Interviewer: How does a nanobody grip a surface where acidic side chains, which favor water, lie beside hydrophobic ones, which favor burial? That is the problem at this site on a DUF6894 family protein from Phenylobacterium sp.

The target is: MPRYFFHGRDGRTFKDDEGTELPDDASARIEAARVLGQLVNEWPSQAWEDDPFQITVTDETGLTVFVLDLAAIAYGVKPPIEPPPAEGSDSPKRGDPP

The starting nanobody, numbered sequentially along its chain, is: QVQLQESGGGLVQAGDSLRLSCAASGRTLGIGNYGWFRQAPGKEREFVAGINVILGRTHYADFVKGRFTISRDNVKNTVYLQMNSLKPEDTAVYYCAASSSMTFSGSPESWDYWGQGTQVTVSS

Designer: Every structure and outcome here is computed by a predictive model, not measured in an assay. At the start, the binder's CDR2 loop puts I54 among target F14, Q38, L39, E42 and W43, and pairs R57 with target D16. From CDR1, L29 rests on target W43 and Q46.

Interviewer: How does L55T+R57Q compare in affinity with the starting design, our reference?

Designer: It is predicted to fall far short. Binder L55 lies against target D16 and V35, while R57 forms a salt bridge with target D16 and hydrogen bonds to G19 and T20. The variant cannot be placed reliably. Losing hydrophobic bulk, positive charge or both could be responsible.

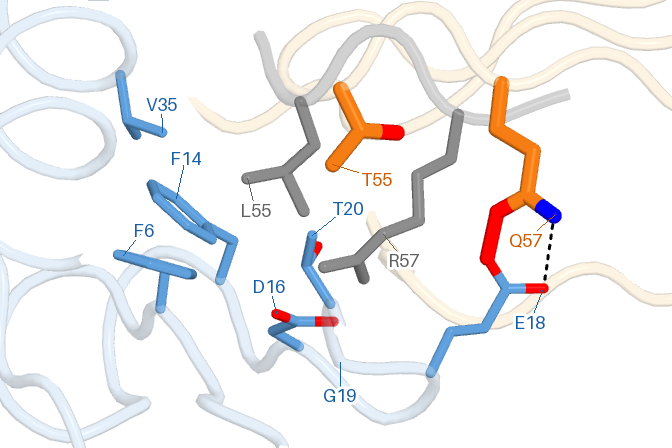
L55T+R57Q, with old side chains gray, new ones orange, and target residues including D16, T20 and V35 blue. These views use one predicted model apiece and draw its polar contacts as dashes; the text goes by what most predictions agree on, which may be fewer bonds.

Interviewer: Say we put I31F+H59Y into the binder. Gain, loss, or no real change?

Designer: A predicted loss. Binder I31 only grazes target W43, whereas F31 reaches target G8, D10, F14 and L39. Y59 keeps the histidine's hydrogen bond to target E18. However, binder L29 leaves target W43 and Q46, and I54 leaves target F14, so the new packing may displace more than it adds.

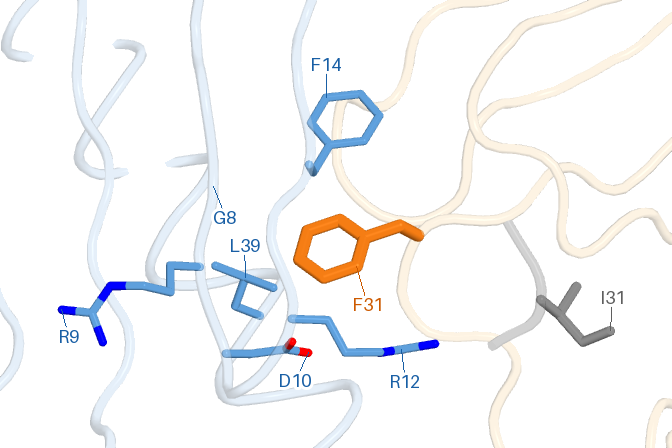
I31F near target G8, D10, F14 and L39, with the old binder laid onto the new pose.

Interviewer: What is the effect of V53Q+L55M?

Designer: Negative, and strongly so in the prediction. Position 53 keeps its backbone hydrogen bond to target Q38 but moves from E42 to W43. M55 trades target D16 for F6, keeping V35. Between them, binder I54 loses target Q38 and E42, which may be the real cost.

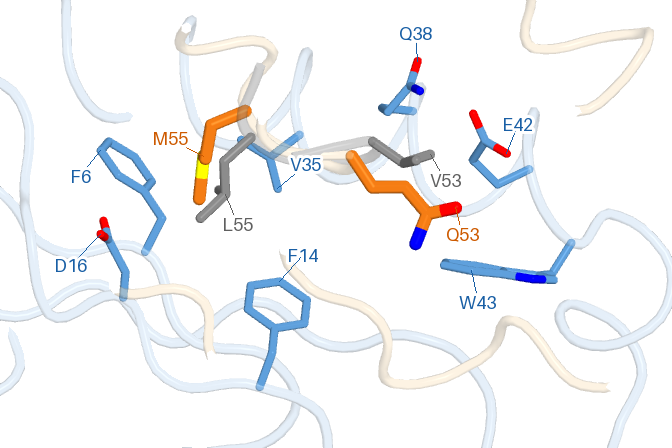
V53Q+L55M with target F6, D16, V35, Q38, E42 and W43.

Interviewer: How does V53I+T103S compare with the reference?

Designer: It is predicted to outperform it and becomes the new reference. Like valine, I53 bonds through its backbone to target Q38 and leans on E42. In CDR3, S103 brushes target K15 and D17, where threonine has no stable contact. Such small differences do not reveal which change helps.

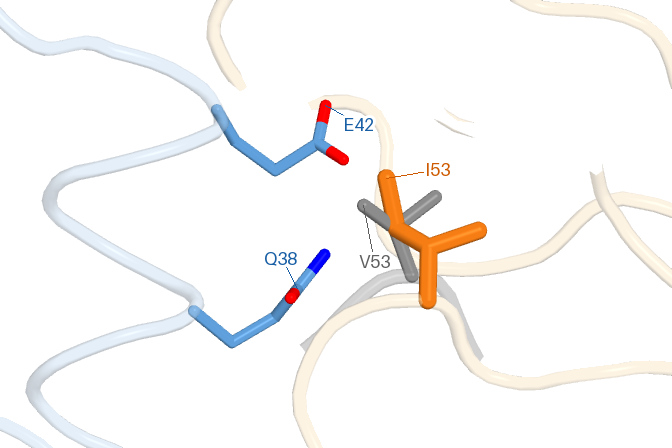
V53I beside target Q38 and E42.

Interviewer: Suppose we now make I53Y. Gain, loss, or no real change?

Designer: A loss, by the prediction. Tyrosine stays against target E42 and adds a hydrogen bond to it. But CDR1 rearranges: binder T28 gives up its backbone bond to target W43, and L29 leaves target W43 and Q46. New contacts, including binder N74 with target Q38, apparently do not compensate.

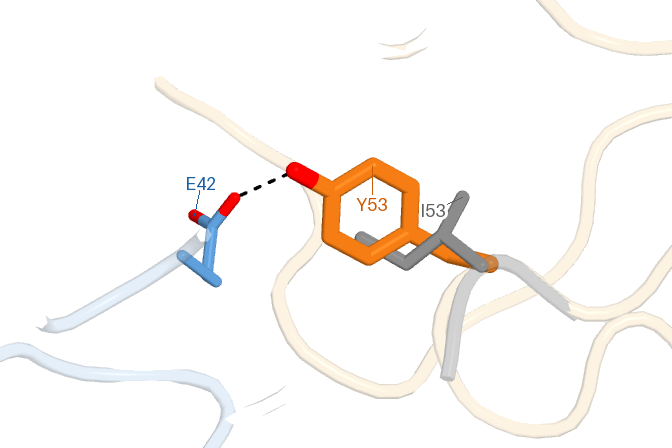
I53Y beside target E42.

Interviewer: What does G30M+I54L do to binding?

Designer: Negative, with a large predicted drop. M30 spreads over target Q38, E42 and W43, where glycine only skims W43. L54 loses isoleucine's contacts with target E42 and W43 and picks up V35. The binder shifts, and its T28 and L29 lose their hold. This step cannot apportion the blame.

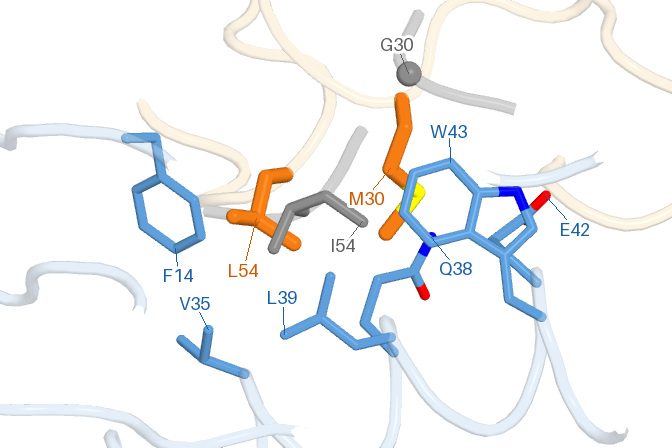
G30M+I54L with target F14, V35, Q38, L39, E42 and W43.

Interviewer: How does I54Y measure up to the reference?

Designer: It falls far short in predicted affinity. Tyrosine retains target F14, L39 and W43 but loses Q38 and E42. I infer that a long, flat ring fits this space less well than compact, branched isoleucine.

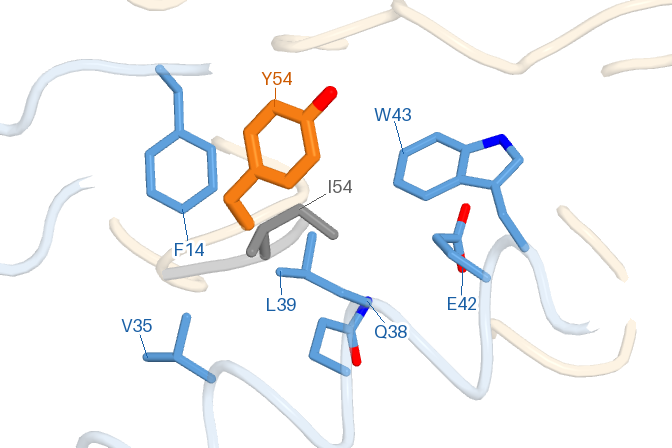
I54Y among target F14, Q38, L39, E42 and W43.

Interviewer: And with I54N, is it gain, loss, or no real change?

Designer: A computed loss. Asparagine replaces isoleucine's packing with a hydrogen bond to target Q38. The binder repositions, bringing its I31 onto target G8, F14 and L39 while its T28 and L29 let go. A small amide is probably poor cover for this largely hydrophobic patch.

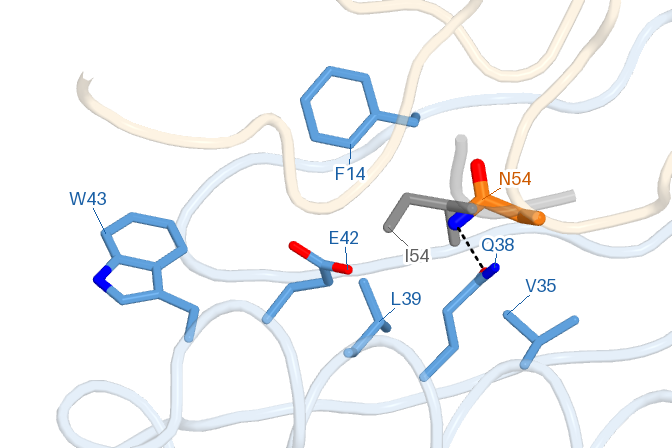
I54N among target F14, Q38, L39, E42 and W43.

Interviewer: What is the verdict on G30S+I31L?

Designer: Negative, by a wide predicted margin. Both original residues just graze target W43. S30 now lies against it and bonds to target D10, while L31 reaches target G8, R9, D10, F14 and L39. The pose moves, detaching binder T28 and L29 and bringing binder R27 near target R12. Both the detachment and those like charges may hurt.

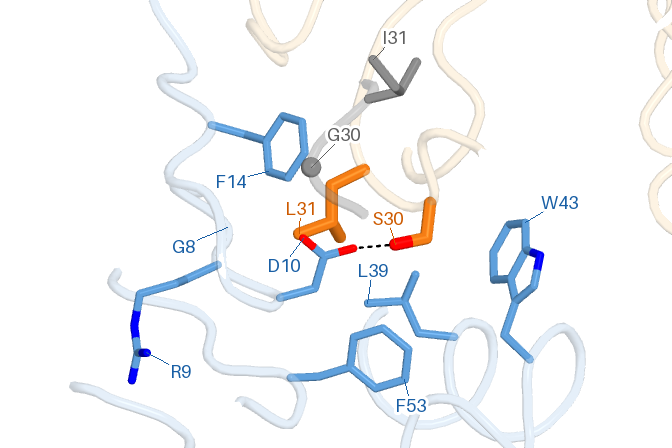
G30S+I31L near target D10, F14, L39 and W43, with the old binder laid onto the new pose.

Interviewer: How does I54L alone compare with the reference?

Designer: It is predicted to fall far short. Leucine again exchanges target E42 and W43 for V35, and binder T28 and L29 again lose their contacts, so the damage does not require G30M. Leucine and isoleucine are isomers, which suggests that the position of the branch matters here.

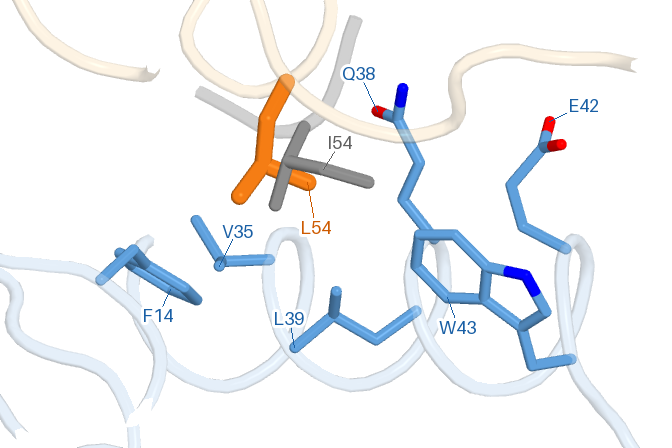
I54L among target F14, V35, Q38, L39, E42 and W43.

Interviewer: Say we introduce I53H+I54W. Gain, loss, or no real change?

Designer: A large predicted loss. The two isoleucines sit against the target helix bearing Q38 and E42, while the variant has no dependable pose from which to read contacts. Crowding by the rings is plausible, but only a guess.

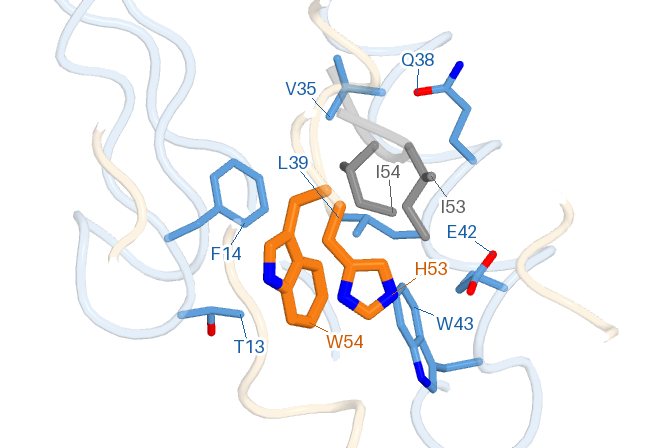
I53H+I54W with target F14, Q38, L39, E42 and W43.

Interviewer: The effect of I53L?

Designer: Negative, as modelled. Leucine keeps both the backbone bond to target Q38 and the contact with E42, so the contacts do not explain it. Valine and isoleucine both branch next to the backbone, which may help shape this loop.

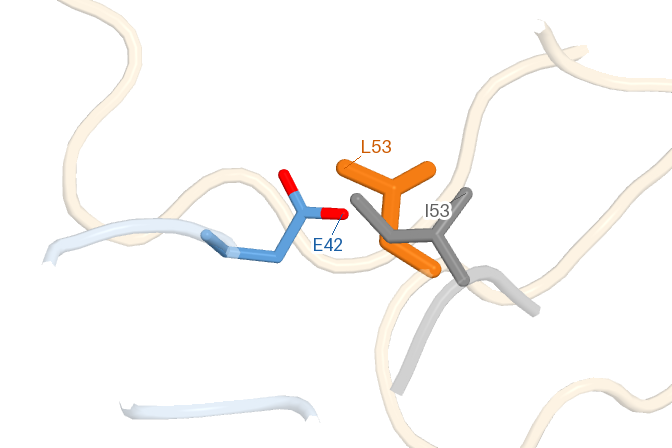
I53L beside target E42.

Interviewer: Where does T28M+I54Y stand against the reference?

Designer: Far short of it in predicted binding. M28 hardly meets target W43, to which threonine makes a backbone bond. Y54 hydrogen bonds to target W43 and touches L39 and E42, but loses F14 and Q38. Binder L29 also leaves target Q46. Since I54Y alone does badly, the share of T28M is unclear.

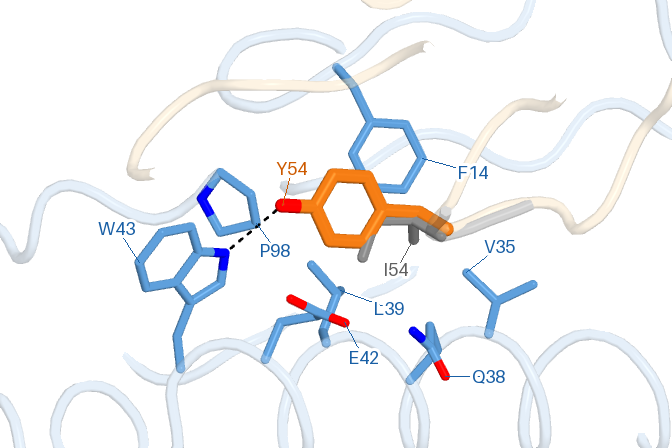
I54Y with target F14, Q38, L39, E42 and W43.

Interviewer: Suppose we build in G32Y. Gain, loss, or no real change?

Designer: A predicted gain, so G32Y joins V53I+T103S in the reference. Glycine has no lasting contact, whereas tyrosine settles against target F14 and W43, and binder M102 gains target K15. The ring probably helps by covering aromatic surface without displacing existing contacts.

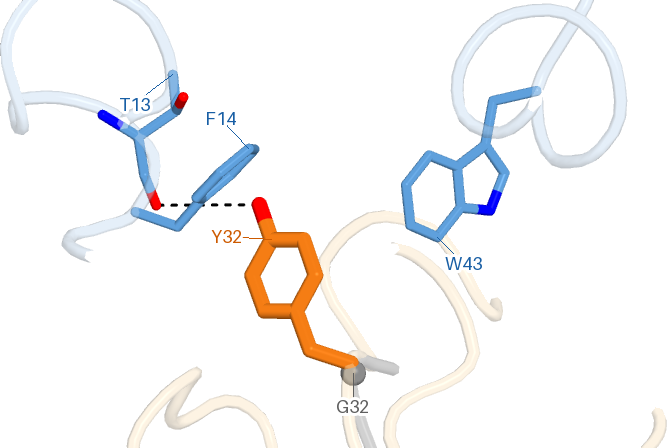
G32Y beside target T13, F14 and W43.

Interviewer: What is the effect of R57T+F104D?

Designer: Negative, and the computed drop is large. T57 loses arginine's salt bridge to target D16, its bond to T20 and its packing along E18 and G19. Position 104 has no stable contact either way. Binder M102 and S103 also lose target K15 and D17, respectively. Removing a positive charge and adding a negative one may both be costly near this acidic loop.

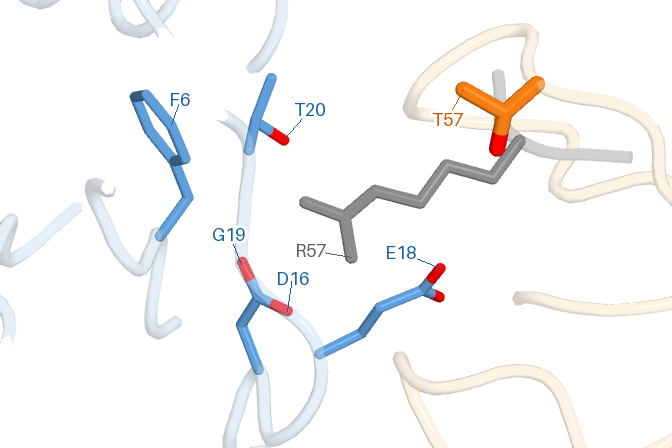
R57T with target D16, E18, G19 and T20.

Interviewer: How does L29P compare with the reference?

Designer: It outperforms it in the prediction and is carried forward. Proline keeps leucine's contacts with target W43 and Q46. Binder R27 gains a salt bridge to target E42 and Y32 a hydrogen bond to target D10, although binder T28 loses a bond to target W43 and M102 leaves target K15. Proline's restricted backbone may hold CDR1 in a useful shape.

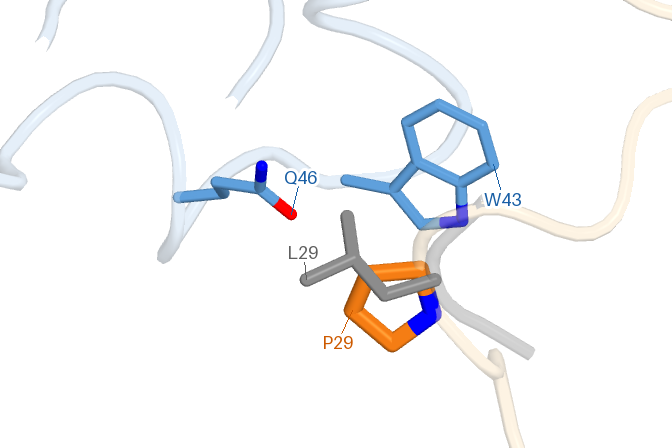
L29P beside target W43 and Q46.

Interviewer: Say we add F104W. Gain, loss, or no real change?

Designer: No real change is predicted, and the reference keeps F104. Phenylalanine only brushes target E18, and tryptophan finds no consistent partner, so the larger ring seems to have little to act on.

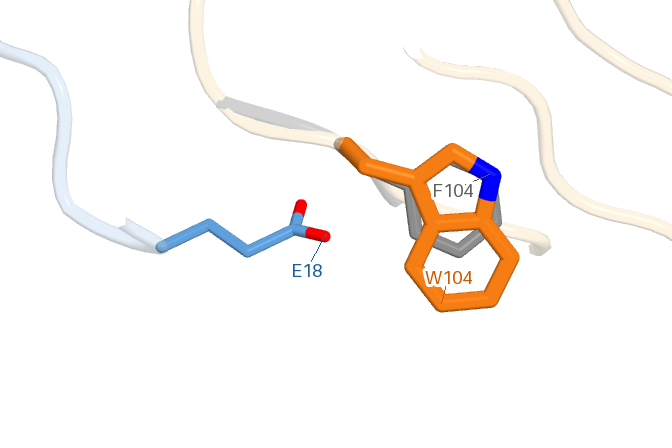
F104W with target E18.

Interviewer: And M102R?

Designer: Negative, according to the prediction. Methionine rests on target F14. Arginine instead lies along target R12 and T13 and bonds to the backbone of G11 and K15. Binder I54 and L55 pick up target F14, but Y32 loses target D10 and R57 loses target G19. The new polar contacts may not repay that disturbance.

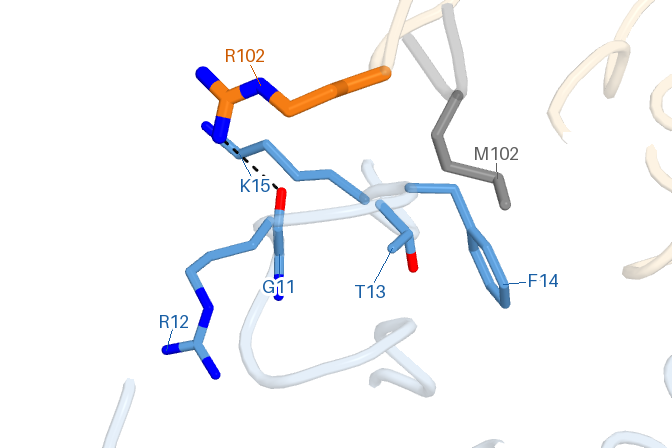
M102R near target G11, R12, T13, F14 and K15, with the old binder laid onto the new pose.

Interviewer: How does L55T on its own compare with the reference?

Designer: It is predicted to fall short. Threonine keeps neither of leucine's contacts with target D16 and V35, and binder N74 loses its hydrogen bond to target E42. The shorter, more polar side chain probably cannot span the gap.

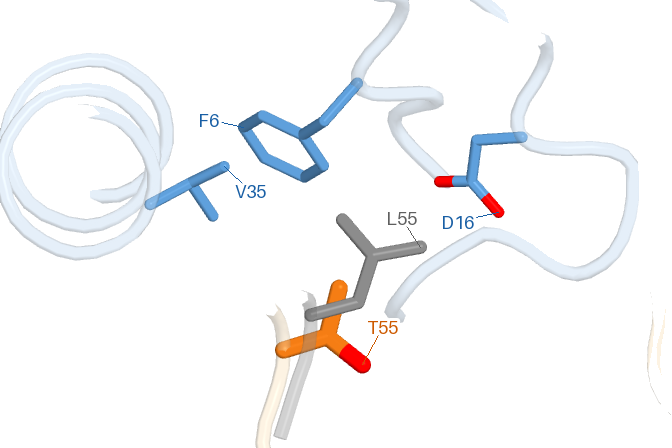
L55T with target F6, D16 and V35.

Interviewer: Which design comes out best overall?

Designer: The one carrying L29P+G32Y+V53I+T103S. It is predicted to bind far better than the start, with a confidently modelled interface.

Its sequence is: QVQLQESGGGLVQAGDSLRLSCAASGRTPGIYNYGWFRQAPGKEREFVAGINIILGRTHYADFVKGRFTISRDNVKNTVYLQMNSLKPEDTAVYYCAASSSMSFSGSPESWDYWGQGTQVTVSS

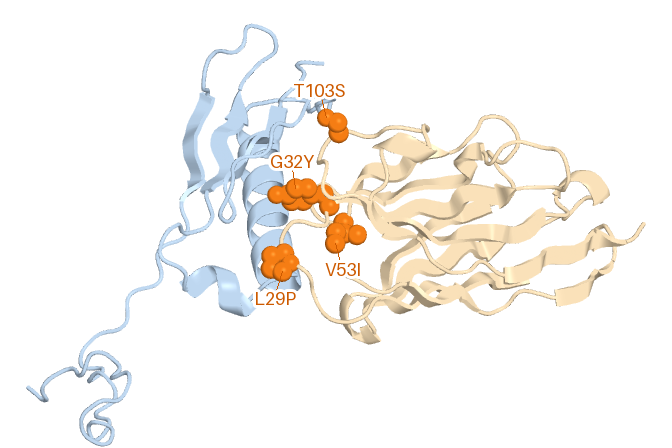
The final complex, with the target pale blue, the binder pale orange and the side chains from L29P+G32Y+V53I+T103S as orange spheres.

Interviewer: So what does this target want from a binder?

Designer: The predictions favor a closely fitted, aliphatic CDR2. Binder position 54 wants isoleucine against target Q38, L39, E42 and W43. At 53, isoleucine does better than leucine or tyrosine, and at 55, leucine reaches target V35 where threonine does not. Binder R57 supplies positive charge to target D16 and E18 and looks worth keeping, though it is only ever replaced alongside another change.

Around that core, they favor binder proline at 29 against target W43 and Q46, tyrosine at 32 over target F14 and W43, and methionine rather than arginine at 102. They discourage replacing binder I54, even with its isomer, and the combinations that enlarge binder 30 or 31. New contacts deserve suspicion when they pull binder residue 29 off target W43 and Q46, because every variant that does so is predicted to bind worse.